# Editing a nanobody against a zinc-ribbon 15 protein

The target is a zinc-ribbon 15 domain-containing protein from Candidatus Pacearchaeota, possibly just one domain of it. All structures and binding changes here are predictions from a computer model, not observations.

Target sequence: MFFIFGWGHRNIKNFGQTLVQKCHVCSHISHFSLVRTRDWFTLFFIPIFPYETKYYLECPVCRNAFELEDEGNIEKLKEIAELIEKFDNKEVTKKELNKQYKILVKGLEKEEKREDEGDD

Starting nanobody: QVQLVESGGGLAQAGGSLRLSCAASGRISSKRLMAWFRQPPGKEREFVAAGSWSGRSTYYADSVKGRFTISRDNAKNTVYLQMNSLKPEDTAVYYCAAGRAYLFGWDEDKYYWGQGTQVTVSS

Predicted structure:
Amino acid sequence: MFFIFGWGHRNIKNFGQTLVQKCHVCSHISHFSLVRTRDWFTLFFIPIFPYETKYYLECPVCRNAFELEDEGNIEKLKEIAELIEKFDNKEVTKKELNKQYKILVKGLEKEEKREDEGDD
Amino acid sequence: QVQLVESGGGLAQAGGSLRLSCAASGRISSKRLMAWFRQPPGKEREFVAAGSWSGRSTYYADSVKGRFTISRDNAKNTVYLQMNSLKPEDTAVYYCAAGRAYLFGWDEDKYYWGQGTQVTVSS
Repeated sequence: MFFIFGWGHRNIKNFGQTLVQKCHVCSHISHFSLVRTRDWFTLFFIPIFPYETKYYLECPVCRNAFELEDEGNIEKLKEIAELIEKFDNKEVTKKELNKQYKILVKGLEKEEKREDEGDD
Repeated sequence: QVQLVESGGGLAQAGGSLRLSCAASGRISSKRLMAWFRQPPGKEREFVAAGSWSGRSTYYADSVKGRFTISRDNAKNTVYLQMNSLKPEDTAVYYCAAGRAYLFGWDEDKYYWGQGTQVTVSS
């Protein structure tokens, strides 16, 4: 029986727009996108299991991407992306968007400070 | 609270090398990006290099890519910038910074900054 297997099969998921920030590479201020890549082992060209999952914040102008390593921050960024998508789909008002965005961003900042104090 | 202290600056000839060090005191999250910026004479501060605490991710400005290498020693809480093939254009005050864990960006009031070390590259 002949087995056909492979590596480096990559799936990409774009969770949508997140934080507004300036890109140090291209200097444009934009909503960075949260992007996930998964690299798969394949057997007979079928993805069997993912062997590497990474998350990035990607500048939409120059496509430079910055890897995210913290799961807590990744989950907060997913919440921000979902909130912005709801606003784009008219499921929340602009007032509600601004309120919830500020809460989520403040949560990221608090988590960052807490990790500075207790990161062992 | 958190202090970053740069060292290793000085005079170099074009084509030479220098290694900058940035020692961190106090508690800095291991998930922050550590970065180097520089301010050339009469110009705005510009990004040079950044690296994740794990060392897995590194980022370089195009002007230094292939010549400069960021690295770290987590046991010593120290970040390094190895600068090879130096050019007179690399003359600047170099600053170490600890950036945000989820942003690699321009929100400088959220960064921890060092006081800077002078690098001068002569022809």

The site combines strands and loops around target Q21, H24 and F66 to D70 with a helical stretch from L108 to D116. It is rich in acidic side chains, with some nonpolar patches.

Each trial edits the best binder so far, called the parent, and is compared with it. Numbering is sequential along each chain, with no antibody scheme. CDR1 to CDR3 are the nanobody's binding loops.

## Trial 1: R to Y at position 100, K to R at position 110

How do these CDR3 edits affect binding?

Result: The variant is predicted to bind more tightly and becomes the parent. Binder Y100 gives up arginine's salt bridge to target E109, still packs against E112 and adds a hydrogen bond to D116. Binder R110 rests against target E109, while its salt bridge moves from E109 to E112. The pair may cover the acidic helix better, though neither edit can be credited alone.

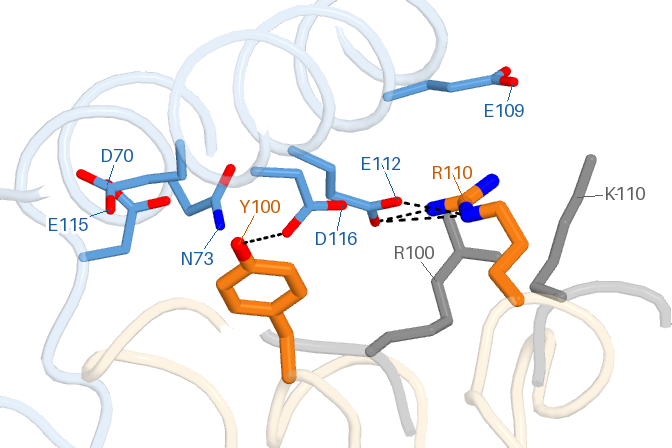
Edits at 100 and 110 near target E109, E112 and D116, with old side chains gray, new ones orange and target residues blue. Dashes in these pictures mark polar contacts in a single prediction; the text counts only contacts that most of the models share.

## Trial 2: R to S at position 56

What does a short polar residue do here in CDR2?

Result: It comes out far behind in the prediction. Binder R56 has no steady contact in the parent, and S56 only grazes target E67 and E69. Binder Y102 loses its backbone hydrogen bond to target Q21, but the local contacts do not explain so large a drop.

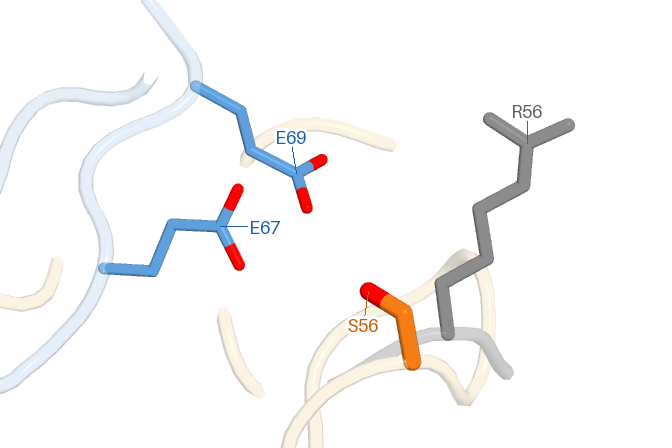
R to S at position 56, with target E67 and E69.

## Trial 3: G to A at position 99

Does an added methyl group in CDR3 matter?

Result: Predicted binding is weaker. Neither residue touches the target steadily. Elsewhere, hydrogen bonds form to target H24 and E112, while packing against F66, E69 and L108 is lost, so the effect may be indirect, through loop shape.

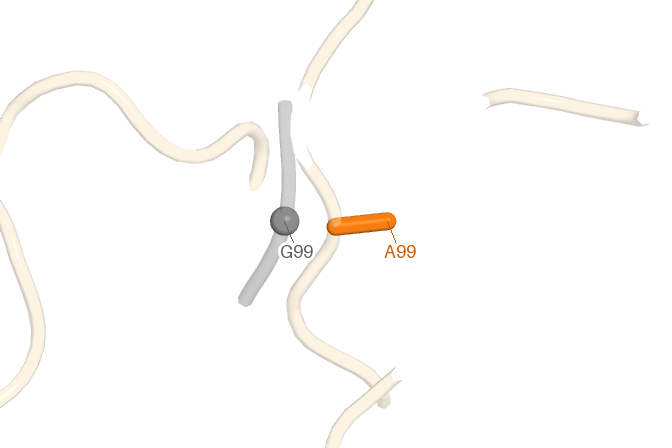
G to A at position 99, with no target residue close enough to draw.

## Trial 4: Y to P at position 100, L to N at position 103

How does CDR3 fare with these smaller residues?

Result: The variant comes out behind in the prediction. Binder P100 barely reaches target E112 and cannot replace tyrosine's hydrogen bond to D116. Binder position 103 makes little contact either way. The pose shifts, perhaps because proline constrains the backbone, but the edits cannot be separated.

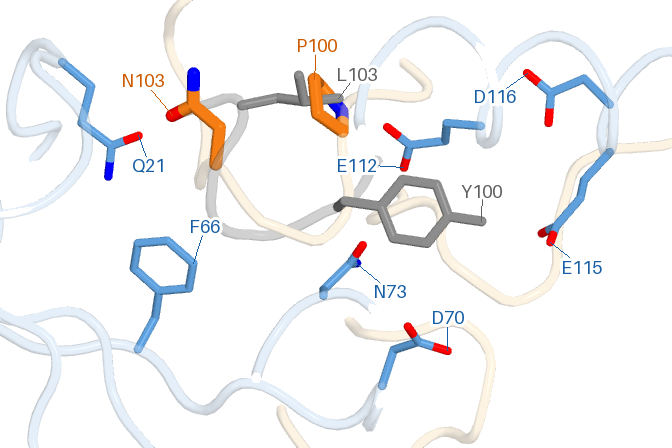
Edits at 100 and 103, with target Q21, E112 and D116.

## Trial 5: K to N at position 31

What follows from a neutral amide in CDR1?

Result: Binding is predicted to be much weaker, and the model cannot place the binder confidently. In the parent, K31 lies against target E69 and D70. A long, positive side chain probably suits that acidic loop better than a short, neutral one.

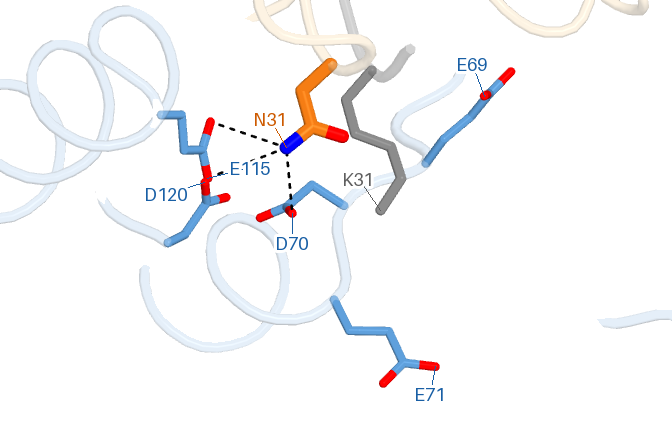
K to N at position 31, with target E69, D70 and E115.

## Trial 6: F to N at position 104

What happens when this CDR3 ring becomes an amide?

Result: The variant falls far behind in the prediction, with an uncertain pose. The parent's F104 packs against target H24 and F66, and its backbone bonds to Q21. Asparagine likely cannot fill the space beside those rings.

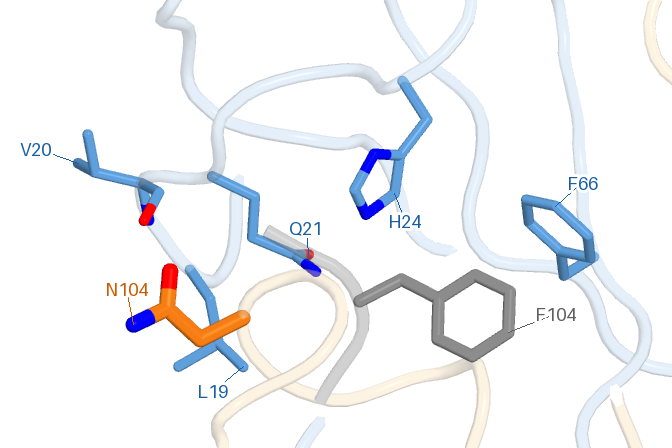
F to N at position 104, laid onto the parent's pose, with target Q21, H24 and F66.

## Trial 7: W to Y at position 106

How does a smaller aromatic residue fare in CDR3?

Result: It is predicted to bind more tightly, and this variant becomes the parent. Binder W106 touches target L19, Q21, V105 and L108, whereas Y106 keeps only L19 and Q21. Binder Y100, meanwhile, gains packing against target D116. The smaller ring may let the loop settle better, though the contacts do not establish this.

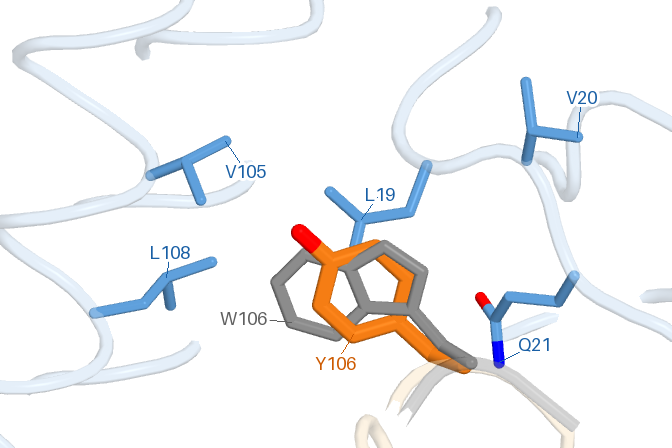
W to Y at position 106, with target L19, Q21, V105 and L108.

## Trial 8: Y to R at position 100, Y to W at position 106

What does restoring these starting residues do?

Result: The variant is predicted to bind much more weakly. Binder R100 forms a salt bridge with target E112 but loses tyrosine's contacts with E115 and D116. Binder W106 keeps target Q21 and loses L19. Trial 7 already favors tyrosine at 106, and the larger gap here suggests that arginine at 100 also costs something, despite its complementary charge.

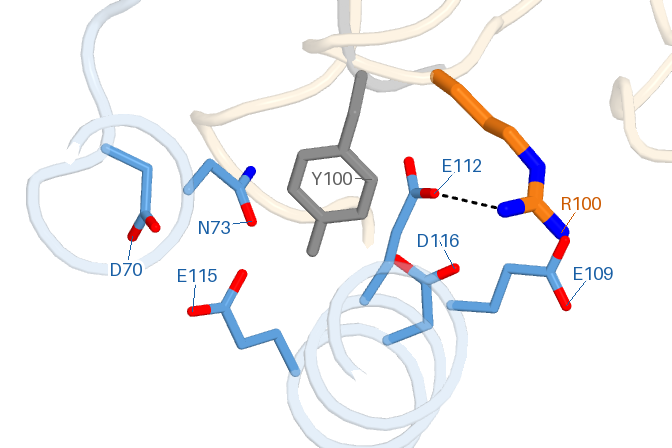
Y to R at position 100, with target E112, E115 and D116.

## Trial 9: R to S at position 56, L to N at position 103

How do these CDR2 and CDR3 edits combine?

Result: They come out far behind in the prediction. Binder S56 removes a positive charge near target K54 but hardly meets E67 or E69. Binder N103 hydrogen bonds to target E112, which leucine only brushes. These apparent gains accompany losses: binder Y100 stops packing against target E115 and D116, and binder F104 loses its backbone bond to target Q21.

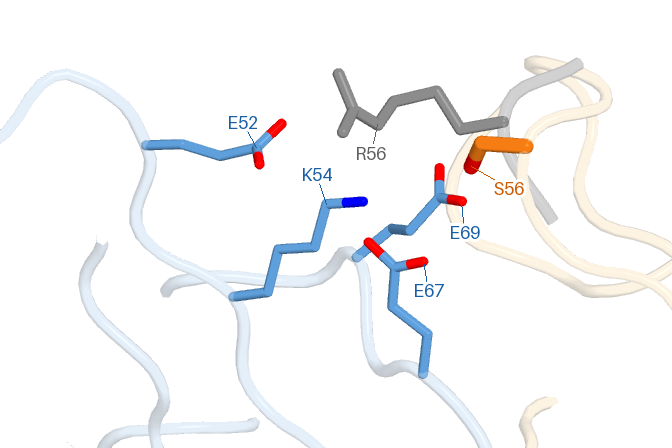
R to S at position 56, with target K54, E67 and E69.

## Trial 10: R to T at position 32, Y to R at 102, G to S at 105, Y to F at 106

What do these CDR1 and CDR3 edits do together?

Result: Predicted binding is far weaker, and no reliable pose emerges. In the parent, R32 forms a salt bridge with target D116, and Y102 packs against target L19, N73 and L108. Binder G105 pairs backbones with target K22, and binder Y106 rests on target L19 and Q21. Putting a charge against leucines at 102 could be costly, but no single edit is isolated.

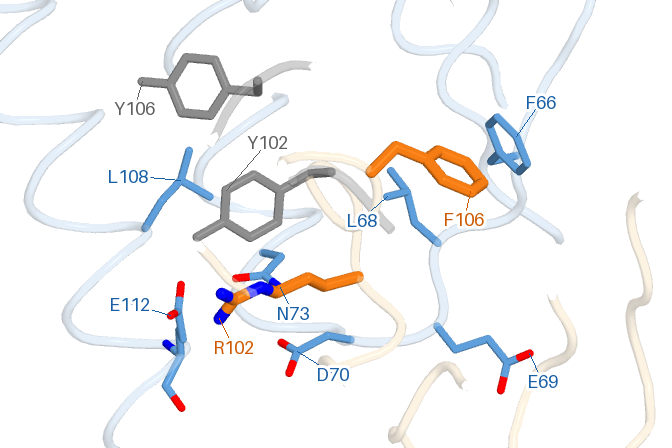
Edits at 102 and 106, laid onto the parent's pose, with target N73, L108 and E112.

## Trial 11: Y to D at position 106

What does an acidic residue do at this CDR3 position?

Result: The variant lands far behind in the prediction. Binder D106 touches target K22 instead of L19 and Q21. Binder Y102, F104 and G105 all lose backbone hydrogen bonds to target Q21 or K22, suggesting that the ring helps hold the loop along that strand.

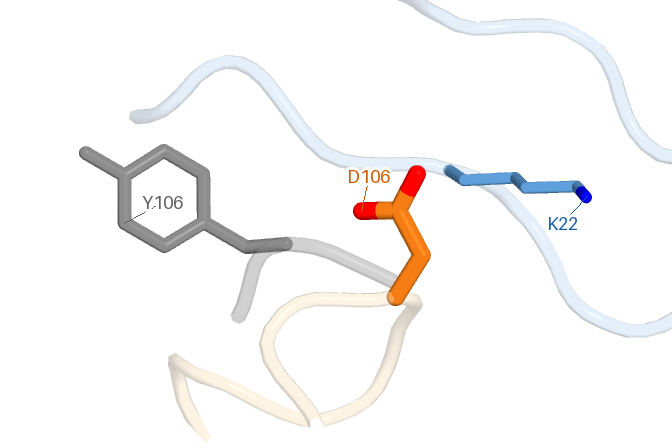
Y to D at position 106, with the parent laid onto the new pose, beside target K22.

## Trial 12: R to S at position 56, L to N at 103, Y to W at 106, R to K at 110

How does this mix of CDR2 and CDR3 edits fare?

Result: It is predicted to bind much more weakly, and its placement is uncertain. The edits alter the binder residues near target K54, L19, Q21 and E112, including the R110 salt bridge. The first three already lose ground in earlier comparisons, so little can be inferred about lysine at 110.

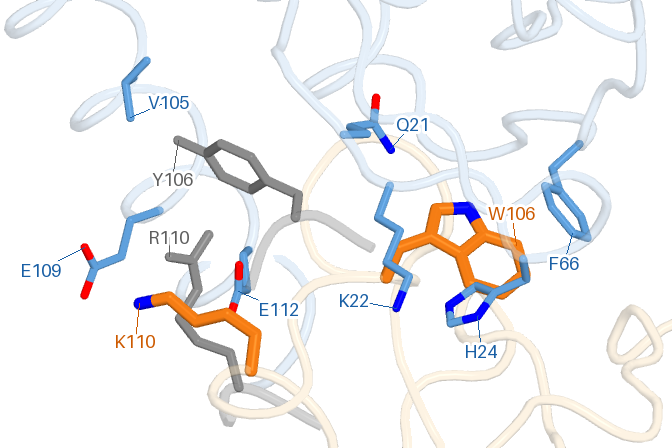
Edits at 106 and 110, laid onto the parent's pose, with target Q21, E109 and E112.

## Trial 13: R to Y at position 110

What happens when this CDR3 charge becomes a ring?

Result: The variant comes out far behind in the prediction, without a dependable pose. Tyrosine cannot reproduce the salt bridge from binder R110 to target E112, so positive charge probably matters here.

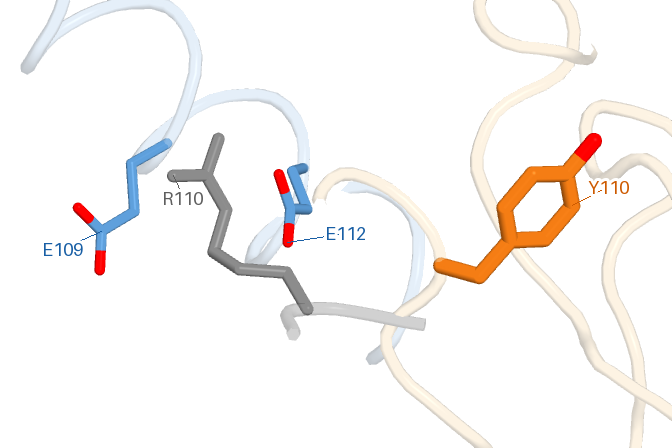
R to Y at position 110, laid onto the parent's pose, with target E109 and E112.

## Trial 14: S to A at position 52, Y to R at 100, A to I at 101, Y to V at 106

What comes of these edits across CDR2 and CDR3?

Result: Binding is predicted to be far weaker, and the pose is unresolved. The parent's S52 and A101 only skim target F66 to E69. Its Y100 and Y106 rings pack against the target's helix and strand respectively, so their removal is a plausible but unproven cause.

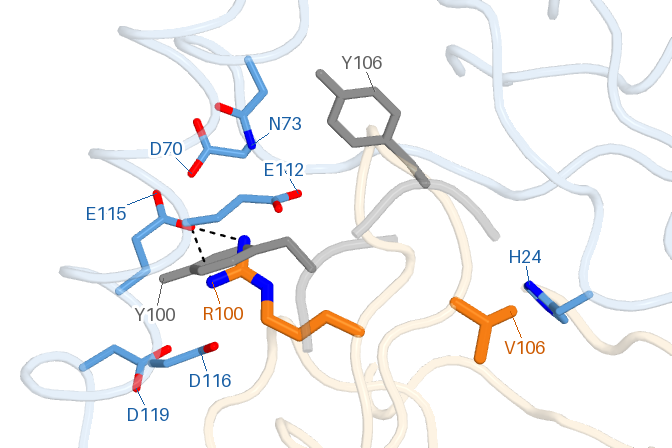
Edits at 100 and 106, with target H24, E112, E115 and D116.

## Trial 15: Y to R at position 59, A to Q at 101, Y to F at 106, Y to Q at 112

How does replacing these tyrosines and an alanine affect binding?

Result: The variant comes out behind in the prediction. In CDR2, R59 keeps packing against target F66, but its hydrogen bond moves from the backbone of E67 to A65. In CDR3, Q101 gains packing against target F66, L68 and E69, and hydrogen bonds to E69. Binder F106 trades packing at target L19 and Q21 for a backbone bond to K22, and binder Q112 loses tyrosine's faint contact with target D116. The gains at 101 apparently do not offset the other changes.

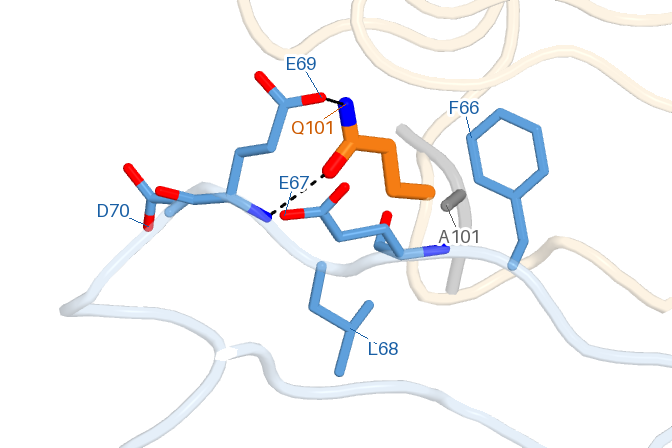
A to Q at position 101, with target F66, L68 and E69.

## Trial 16: S to T at position 52, R to S at 56, G to A at 99, A to N at 101

What does this set of small residues do in CDR2 and CDR3?

Result: The variant is predicted to bind more tightly and becomes the parent. Binder T52 packs against target E69, which serine barely reaches. Binder S56 removes the like charge near target K54 and hydrogen bonds to E67 and E69. Binder A99 still makes no steady contact, while N101 improves on alanine's glancing contacts by packing against target L68 and bonding to D70.

Elsewhere, binder F37 and F47 gain packing against target H24 and V25, though binder Y100 loses its bond to target D116. The edits at 56 and 99 each lose ground alone on an earlier parent, so their value seems to depend on context.

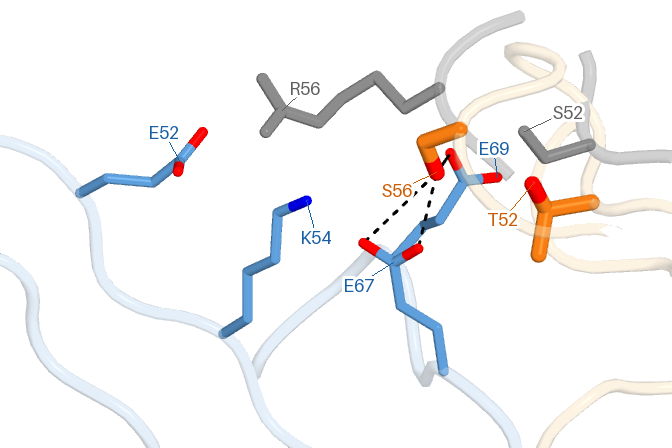
Edits at 52 and 56, with target K54, E67 and E69.

## Trial 17: Y to R at position 106

What does a positive charge do at this CDR3 position?

Result: The prediction puts it far behind, with no trustworthy pose. In this parent, Y106 packs against target V105 and E109 and hydrogen bonds to E109. Despite that nearby acid, arginine apparently cannot stand in for the ring.

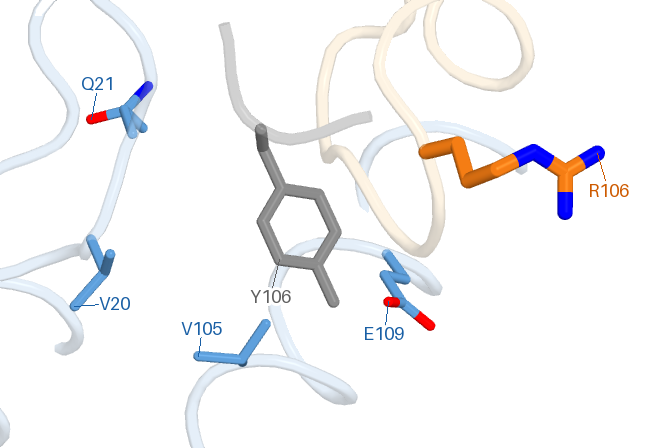
Y to R at position 106, laid onto the parent's pose, with target V105 and E109.

## The best design

The trial 16 design, which carries forward the edits of trials 1 and 7, is best overall. It is predicted to bind much more tightly than the start, with a confidently modelled interface.

Final nanobody: QVQLVESGGGLAQAGGSLRLSCAASGRISSKRLMAWFRQPPGKEREFVAAGTWSGSSTYYADSVKGRFTISRDNAKNTVYLQMNSLKPEDTAVYYCAAAYNYLFGYDEDRYYWGQGTQVTVSS

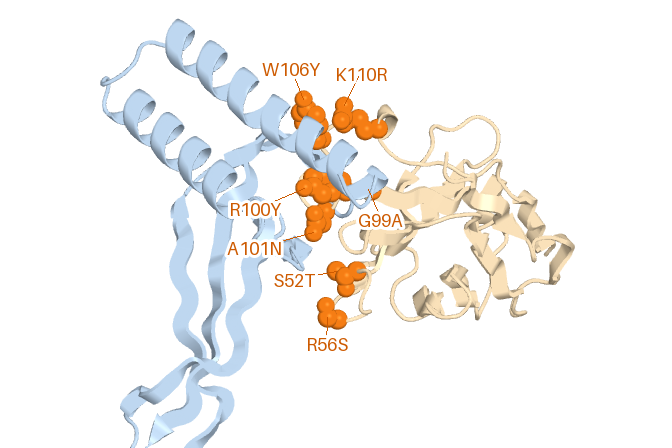
The final complex, with the target pale blue, the binder pale orange and side chains that differ from the start as orange spheres.

## What this target wants

The predictions favor positive side chains at particular binder positions: K31 by target D70 and E115, and R110 by target E109 and E112. Binder R32 also pairs with the acidic helix, though it is never edited alone.

They also favor rings in CDR3: F104 against target H24 and F66, and tyrosine at 106 and probably at 100. In the final model, binder Y102 nestles among target L68, I74, L77 and L108, while the loop's backbone bonds to target Q21 and K22. Along target E67 to D70, the small polar binder residues T52, S56 and N101 are favored as a group with A99.

The predictions argue against asparagine at binder positions 31 and 104, tyrosine at 110, and a charge or bulky tryptophan at 106. Serine at 56 and alanine at 99 are disfavored as lone edits. Although the site is acidic, the predictions reward positive charge only where it also fits.